# Shaping a Minibinder for an Archaeal DUF1858 Protein

The starting design is a helical minibinder of 77 residues that rests two of its helices against a DUF1858 domain-containing protein from Archaea. The target sequence used here may be just one domain of that protein.

Target sequence: MAEKINKGNKLNEVITKYPQTRDVFIKHGMPKYVSRLPSETLEFFCRMHRVNIEQLLDELNRAAGLAQDS

Starting design: NEEEVQNFAIELAKETVKEVKKIIPIDTEEKERKLALEIYYIGRAIIDELLENGESLKEIKEQKEELKEEIKKKLAA

The predicted pose of the binder on its target:
Amino acid sequence: MAEKINKGNKLNEVITKYPQTRDVFIKHGMPKYVSRLPSETLEFFCRMHRVNIEQLLDELNRAAGLAQDS
Amino acid sequence: NEEEVQNFAIELAKETVKEVKKIIPIDTEEKERKLALEIYYIGRAIIDELLENGESLKEIKEQKEELKEEIKKKLAA
Repeated sequence: MAEKINKGNKLNEVITKYPQTRDVFIKHGMPKYVSRLPSETLEFFCRMHRVNIEQLLDELNRAAGLAQDS
Repeated sequence: NEEEVQNFAIELAKETVKEVKKIIPIDTEEKERKLALEIYYIGRAIIDELLENGESLKEIKEQKEELKEEIKKKLAA
């Protein structure tokens, strides 16, 4: 099916394809009101916000309805 | 390339934070980090818009001081 969200994906691409992931990013520090969706990779986002990348990917893939290894 | 754009955006944000700290008392690492992130996002949006409008990164870098002022203006809004 669809490829899982991974650390090389960009915030704007993920949110555009899966609008329900927006709240996950806001939870982790993305500004709620932005004029442009951020174009950084998820890996860079996690580094900036001191977020665990594996945790973020799990939350994003669950929010997007994509299968995860548990 | 994205790495060069990202590095410039970080540099711009760091320099802008230094200038803002001269005006606004920032007394904790967490407040400074949140400020830096907000400044970074504002600056990155401006840079991305300029790139989309056809400006080169070199041309954008030449505008650094104007970009800092624009960021500060949006931050104060």

Every structure below is a computer prediction, and every outcome is calculated from the modelled interface rather than measured.

The binder's first helix places Q6 and I10 against target F44, but its second helix supplies most of the interface. There, L37, Y40 and Y41 gather around target M48, with Y40 hydrogen bonding to target E40 and Y41 to target H49. Salt bridges join binder E29 to target R50, binder R44 to target E40, and binder E52 to target R36.

Each new design is built from the best one so far, called the parent sequence, and is compared with it.

## The patch around target F44 and M48

The first design changes Q to P at position 6 and I to V at position 10, where both original side chains lean on target F44. It ranks higher than the starting design and becomes the parent sequence. P6 and V10 still meet that ring, and P6 also reaches target E40. Compact nonpolar side chains may suit the aromatic surface, although the two mutations cannot be judged separately.

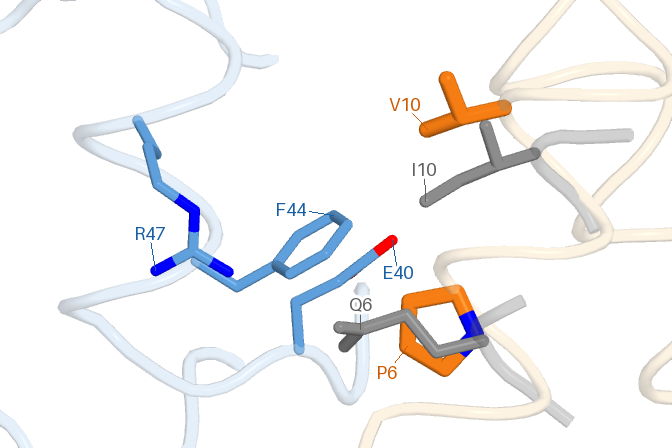
Q to P at position 6 and I to V at position 10 beside target E40, F44 and R47, with old side chains in gray, new ones in orange and target residues in blue. Throughout, dashed lines are the polar contacts of just the one model drawn; only those that persist from model to model count as bonds in the text.

Next come E to D at position 29, L to Q at position 37 and D to A at position 48. In the parent sequence, L37 lies against target M48 and H49, while E29 only grazes target R50 and D48 brushes target R36 and S39. This design is expected to be a much weaker binder, and it has no reliable bound model. A polar amide in place of the well-packed leucine is a plausible cause, but the other mutations may contribute.

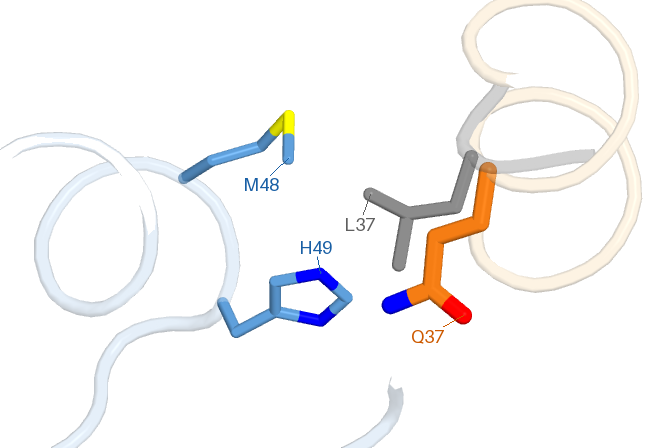
L to Q at position 37, overlaid on the parent's pose near target M48 and H49.

## The center of the second helix

Binder Y41 sits among target P31, P38, M48 and H49, while binder R44 hydrogen bonds to target S39 and pairs with target E40. Changing Y to V at position 41 and R to K at position 44 is predicted to destabilize the complex severely. The binder can no longer be placed with confidence. Valine lacks tyrosine's reach and hydroxyl, and lysine keeps arginine's charge without its broad hydrogen-bonding group, so either loss could matter.

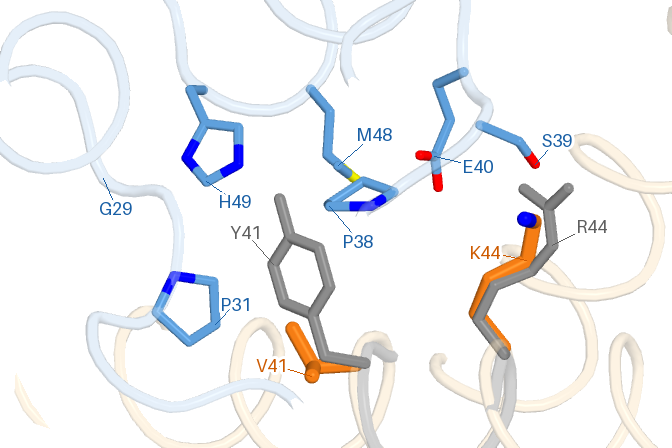
Y to V at position 41 and R to K at position 44, superimposed on the parent's pose among target P31, P38, S39, E40, M48 and H49.

Another design alters the same contacts with Y to W at position 41 and R to T at position 44. It ranks far lower, and its docking is uncertain. Tryptophan is aromatic but may be too bulky for this site, while threonine is short and cannot form a salt bridge with target E40.

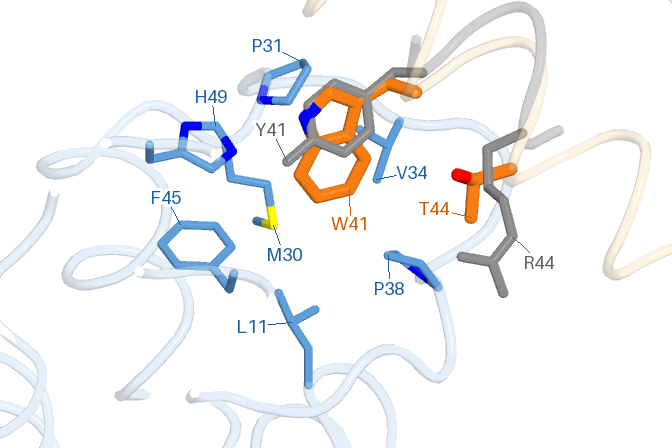
Y to W at position 41 and R to T at position 44, with target M30, P31, V34, P38 and H49.

E to N at position 3 is then paired with Y to R at position 41. Binder E3 touches target F44 and forms a salt bridge with target R47, and Y41 holds its hydrogen bond to target H49. The pair is predicted to diminish binding sharply, leaving no dependable pose. It removes a charge pair and puts a charge into a largely nonpolar site, either of which could be costly.

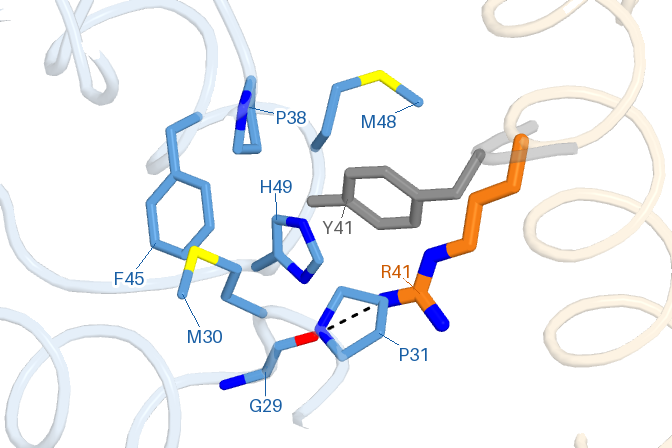
Y to R at position 41 near target M30, P31, P38, M48 and H49.

## The rim and the surface by target H49

Binder E2, in the loop before the first helix, makes only glancing contact with target T41. With E to D at position 2, the design ranks about the same, so the parent sequence is retained. The shorter D2 has no persistent target contact, which suggests that the brush with target T41 counts for little.

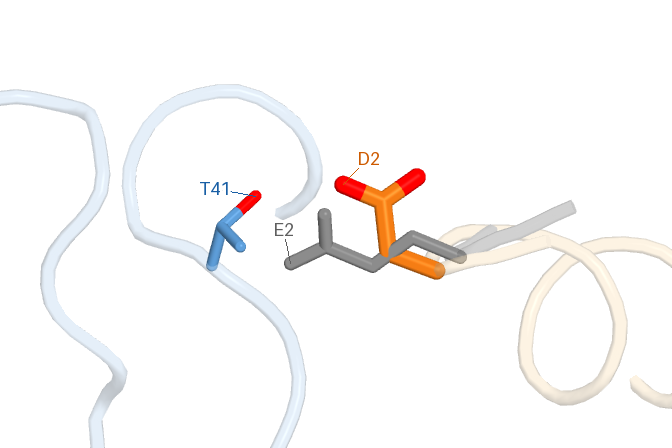
E to D at position 2 beside target T41.

The following design combines K to E at position 31, L to F at position 37 and A to Q at position 77. Of the old residues, only L37 steadily touches the target, at M48 and H49. The combination is predicted to boost binding, and all three mutations are carried forward. F37 keeps the same partners, and binder D48 gains a hydrogen bond to target S39. An aromatic face often packs well on methionine and histidine, making F37 a likely contributor, though this design does not isolate it.

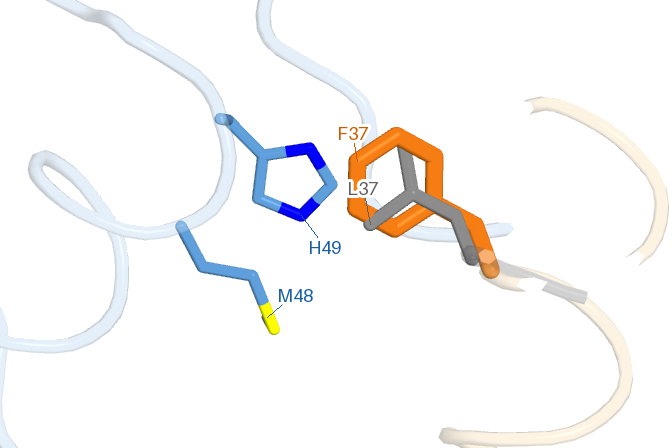
L to F at position 37 against target M48 and H49.

## The flanks near target F44, R50 and R36

P to F at position 6 and E to W at position 49 introduce two large rings. Beforehand, binder P6 rests on target F44 and binder E49 just skims target R36. These mutations are expected to hurt considerably, and no convincing bound arrangement emerges. The added bulk may keep the helices from seating, but there are no reliable contacts to confirm this.

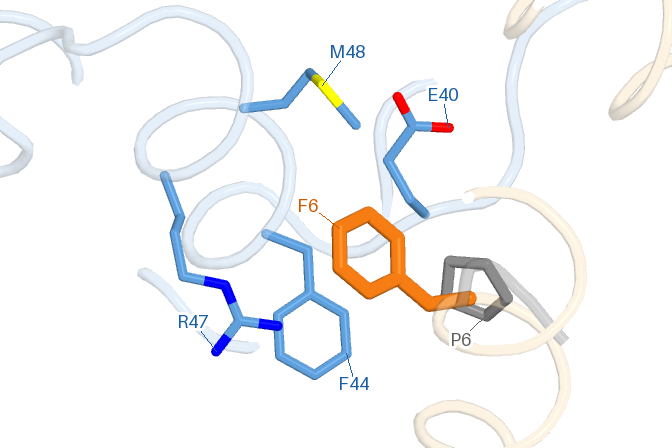
P to F at position 6 with target E40, F44, R47 and M48.

Binder R33 lies against target R50 despite their shared positive charge, and Y41 nestles against target P31, P38 and H49. A design with R to E at position 33 and Y to Q at position 41 ranks far lower than the parent sequence. Its position on the target is unresolved. The charge reversal looks attractive on paper, but losing the tyrosine ring may outweigh any benefit, or the arginine's packing may itself be useful.

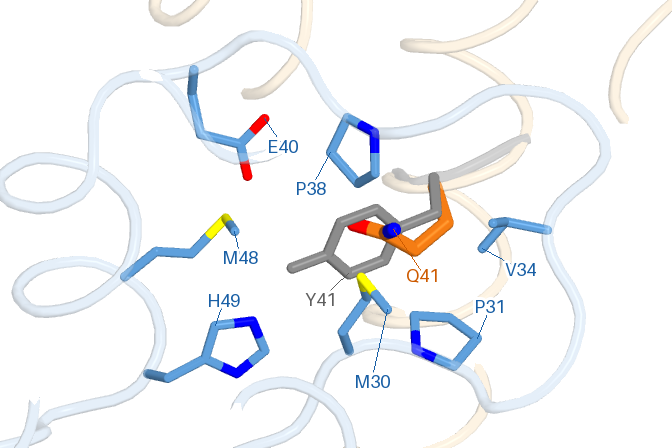
Y to Q at position 41, laid over the parent's pose with target P31, V34, P38, M48 and H49.

A to R at position 45 and E to N at position 49 both concern target R36, which binder A45 contacts directly and E49 only lightly. The result is expected to be a far weaker binder, with no trustworthy pose. Adding a long, positive side chain while removing a negative one could both crowd and repel the target arginine.

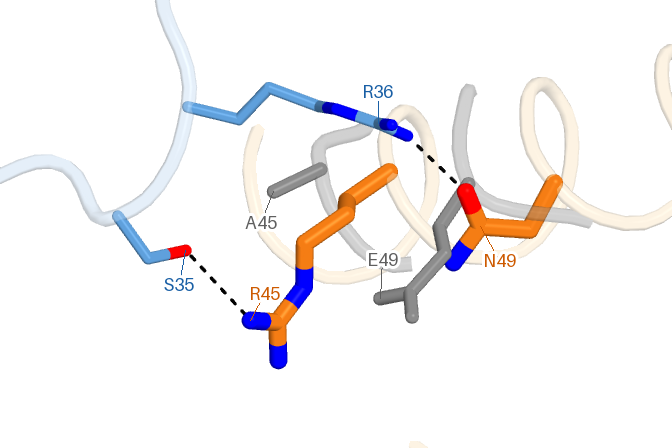
A to R at position 45 and E to N at position 49 near target S35 and R36.

The same stretch then receives R to E at position 44, A to I at position 45 and E to A at position 49. In the parent sequence, R44 engages target S39 and E40, and the other two face target R36. Together the mutations are predicted to destabilize the complex greatly, and the binding mode becomes unclear. Turning the salt bridge with target E40 into a meeting of two acids is a likely reason, perhaps compounded by bulk at binder position 45.

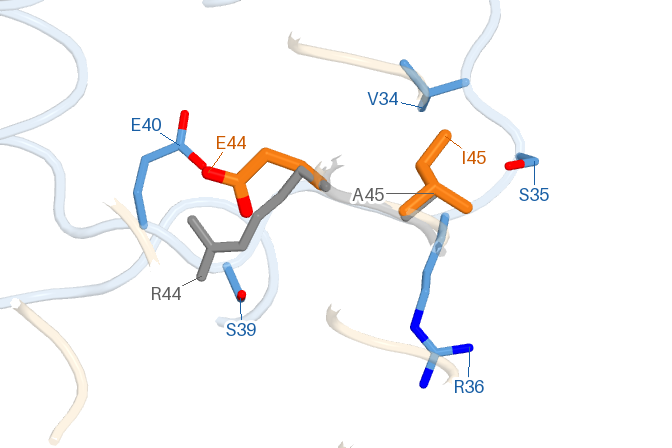
R to E at position 44 and A to I at position 45, overlaid on the parent's pose beside target R36, S39 and E40.

## In and around the contact face

Neither A9 nor A36 of the binder has a lasting contact with the target. Changing A to G at position 9 and A to G at position 36 is expected to help, and this design becomes the parent sequence. The glycines make no steady contacts either, so the interface does not explain the gain. Glycine usually makes helices less stable, which argues against treating this as a general rule.

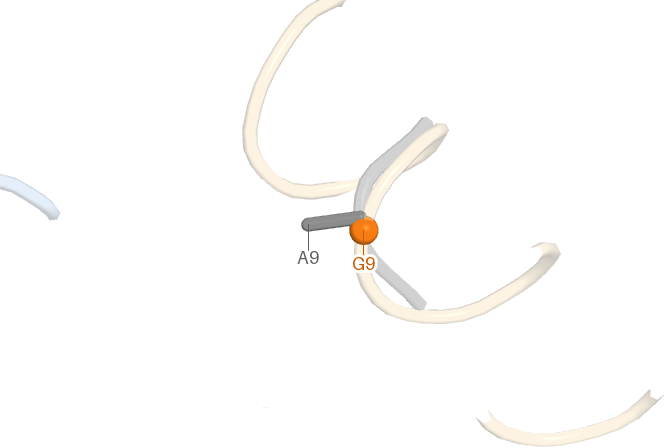
A to G at position 9, with no target residue near enough to show.

V to Q at position 10 and R to H at position 44 involve both helices. Binder V10 touches target F44, while R44 bonds with target S39 and E40. Predicted binding is greatly diminished. Q10 still meets target F44 and H44 lies against target E40, but the hydrogen bond and salt bridge are gone. Histidine is shorter than arginine and mostly neutral, which may explain the drop, although the polar Q10 could share the blame.

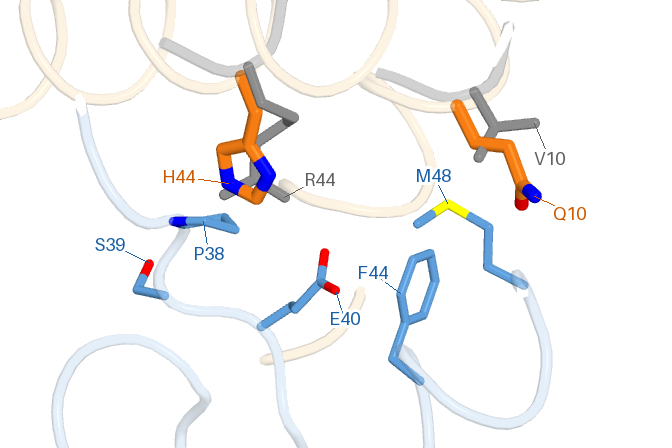
V to Q at position 10 and R to H at position 44 with target P38, S39, E40, F44 and M48.

The next design carries K to R at position 14 and R to H at position 33. Binder K14 has no regular target partner, whereas R33 lies along target R50 and, in this parent, hydrogen bonds to the backbone of target M48. The design ranks lower and is set aside. Neither new residue holds a target contact, suggesting that the reach of R33 is worth its proximity to another positive charge.

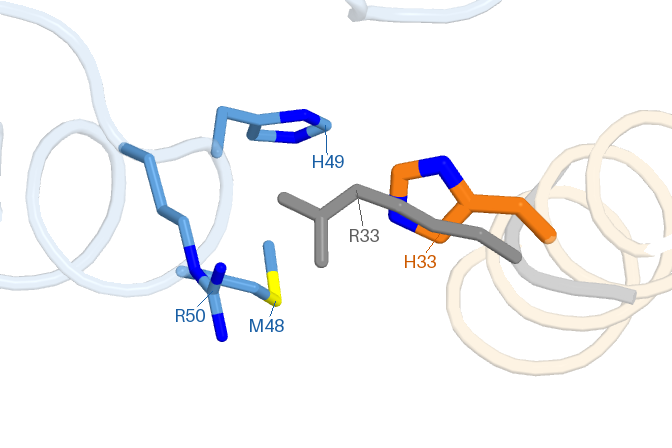
R to H at position 33 near target M48, H49 and R50.

Binder Y40 rests against target E40 and M48. On its own, Y to D at position 40 is expected to hurt badly, and the prediction cannot settle on a bound pose. Aspartate gives up the ring's packing surface and would bring a negative charge close to target E40, both probable penalties.

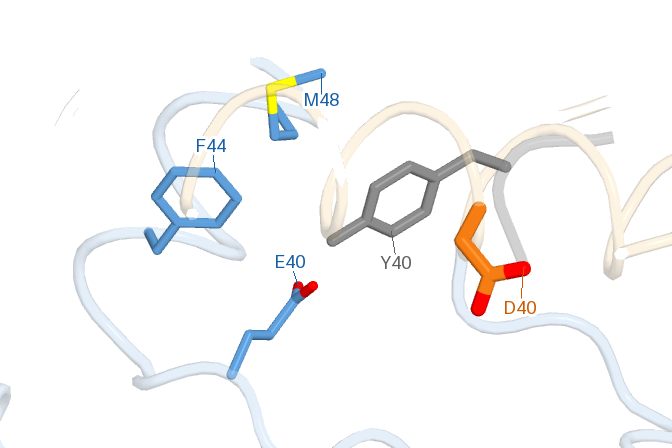
Y to D at position 40 beside target E40, F44 and M48.

E to K at position 30 reverses the charge of a binder residue with no consistent target contact. The mutation is predicted to stabilize the complex and joins the parent sequence. K30 also lacks a steady partner, so direct contacts offer no explanation. Longer-range electrostatics or an effect within the binder is possible.

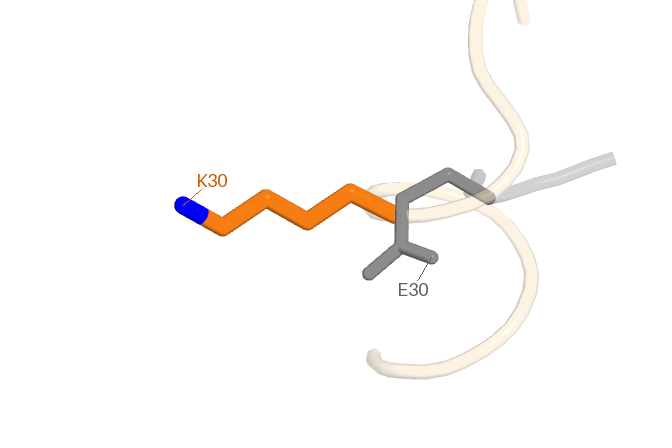
E to K at position 30, with no target residue close enough to draw.

Binder F37 covers target M48 and H49. With F to I at position 37, the design ranks far lower, and the parent sequence stands. I37 touches target H49 but no longer M48. Elsewhere, binder Y40 loses its hydrogen bond and packing with target E40, and Y41 loses contact with target M30. New hydrogen bonds from binder R33 to the target M48 backbone and from R44 to target S39 do not compensate. Because leucine is tolerated here in earlier designs, isoleucine's branching near the backbone may be part of the problem, along with the missing ring.

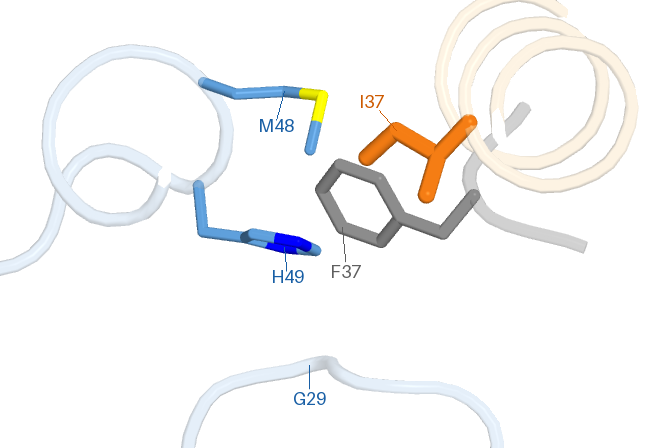
F to I at position 37 with target G29, M48 and H49.

## The interface as a whole

The best design overall is the one that adds E to K at position 30, and it ranks far higher than the start. It also inherits P6, G9, V10, E31, G36, F37 and Q77, and its interface is predicted with confidence.

Final design: NEEEVPNFGVELAKETVKEVKKIIPIDTEKEERKLGFEIYYIGRAIIDELLENGESLKEIKEQKEELKEEIKKKLAQ

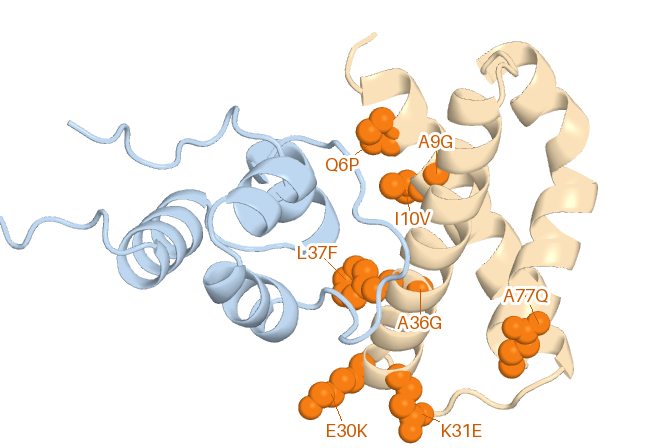
The final complex, with the target in pale blue, the binder in pale orange and side chains that differ from the start as orange spheres.

The predictions favor an aromatic cluster on the binder's second helix. F37 covers target M48 and H49, and Y40 touches target M48 while hydrogen bonding to target E40. Y41 fits among target M30, P31, V34, P38 and M48 and hydrogen bonds to target H49. Single mutations support phenylalanine at position 37 and tyrosine at position 40. Every design that replaces Y41, or the R44 that pairs with target E40, ranks far lower, although each carries more than one mutation.

Around this cluster, the models favor compact nonpolar residues at binder positions 6 and 10 against target F44, a long arginine at position 33 and, more tentatively, a small residue at position 45. Acids line the rim, where binder E2, E3 and E52 pair with target K10, R47 and R36, respectively. The changes to avoid, on these predictions, are trading the central rings for smaller or charged side chains, giving up R44, and adding bulk beside target F44 or bulk and positive charge beside target R36.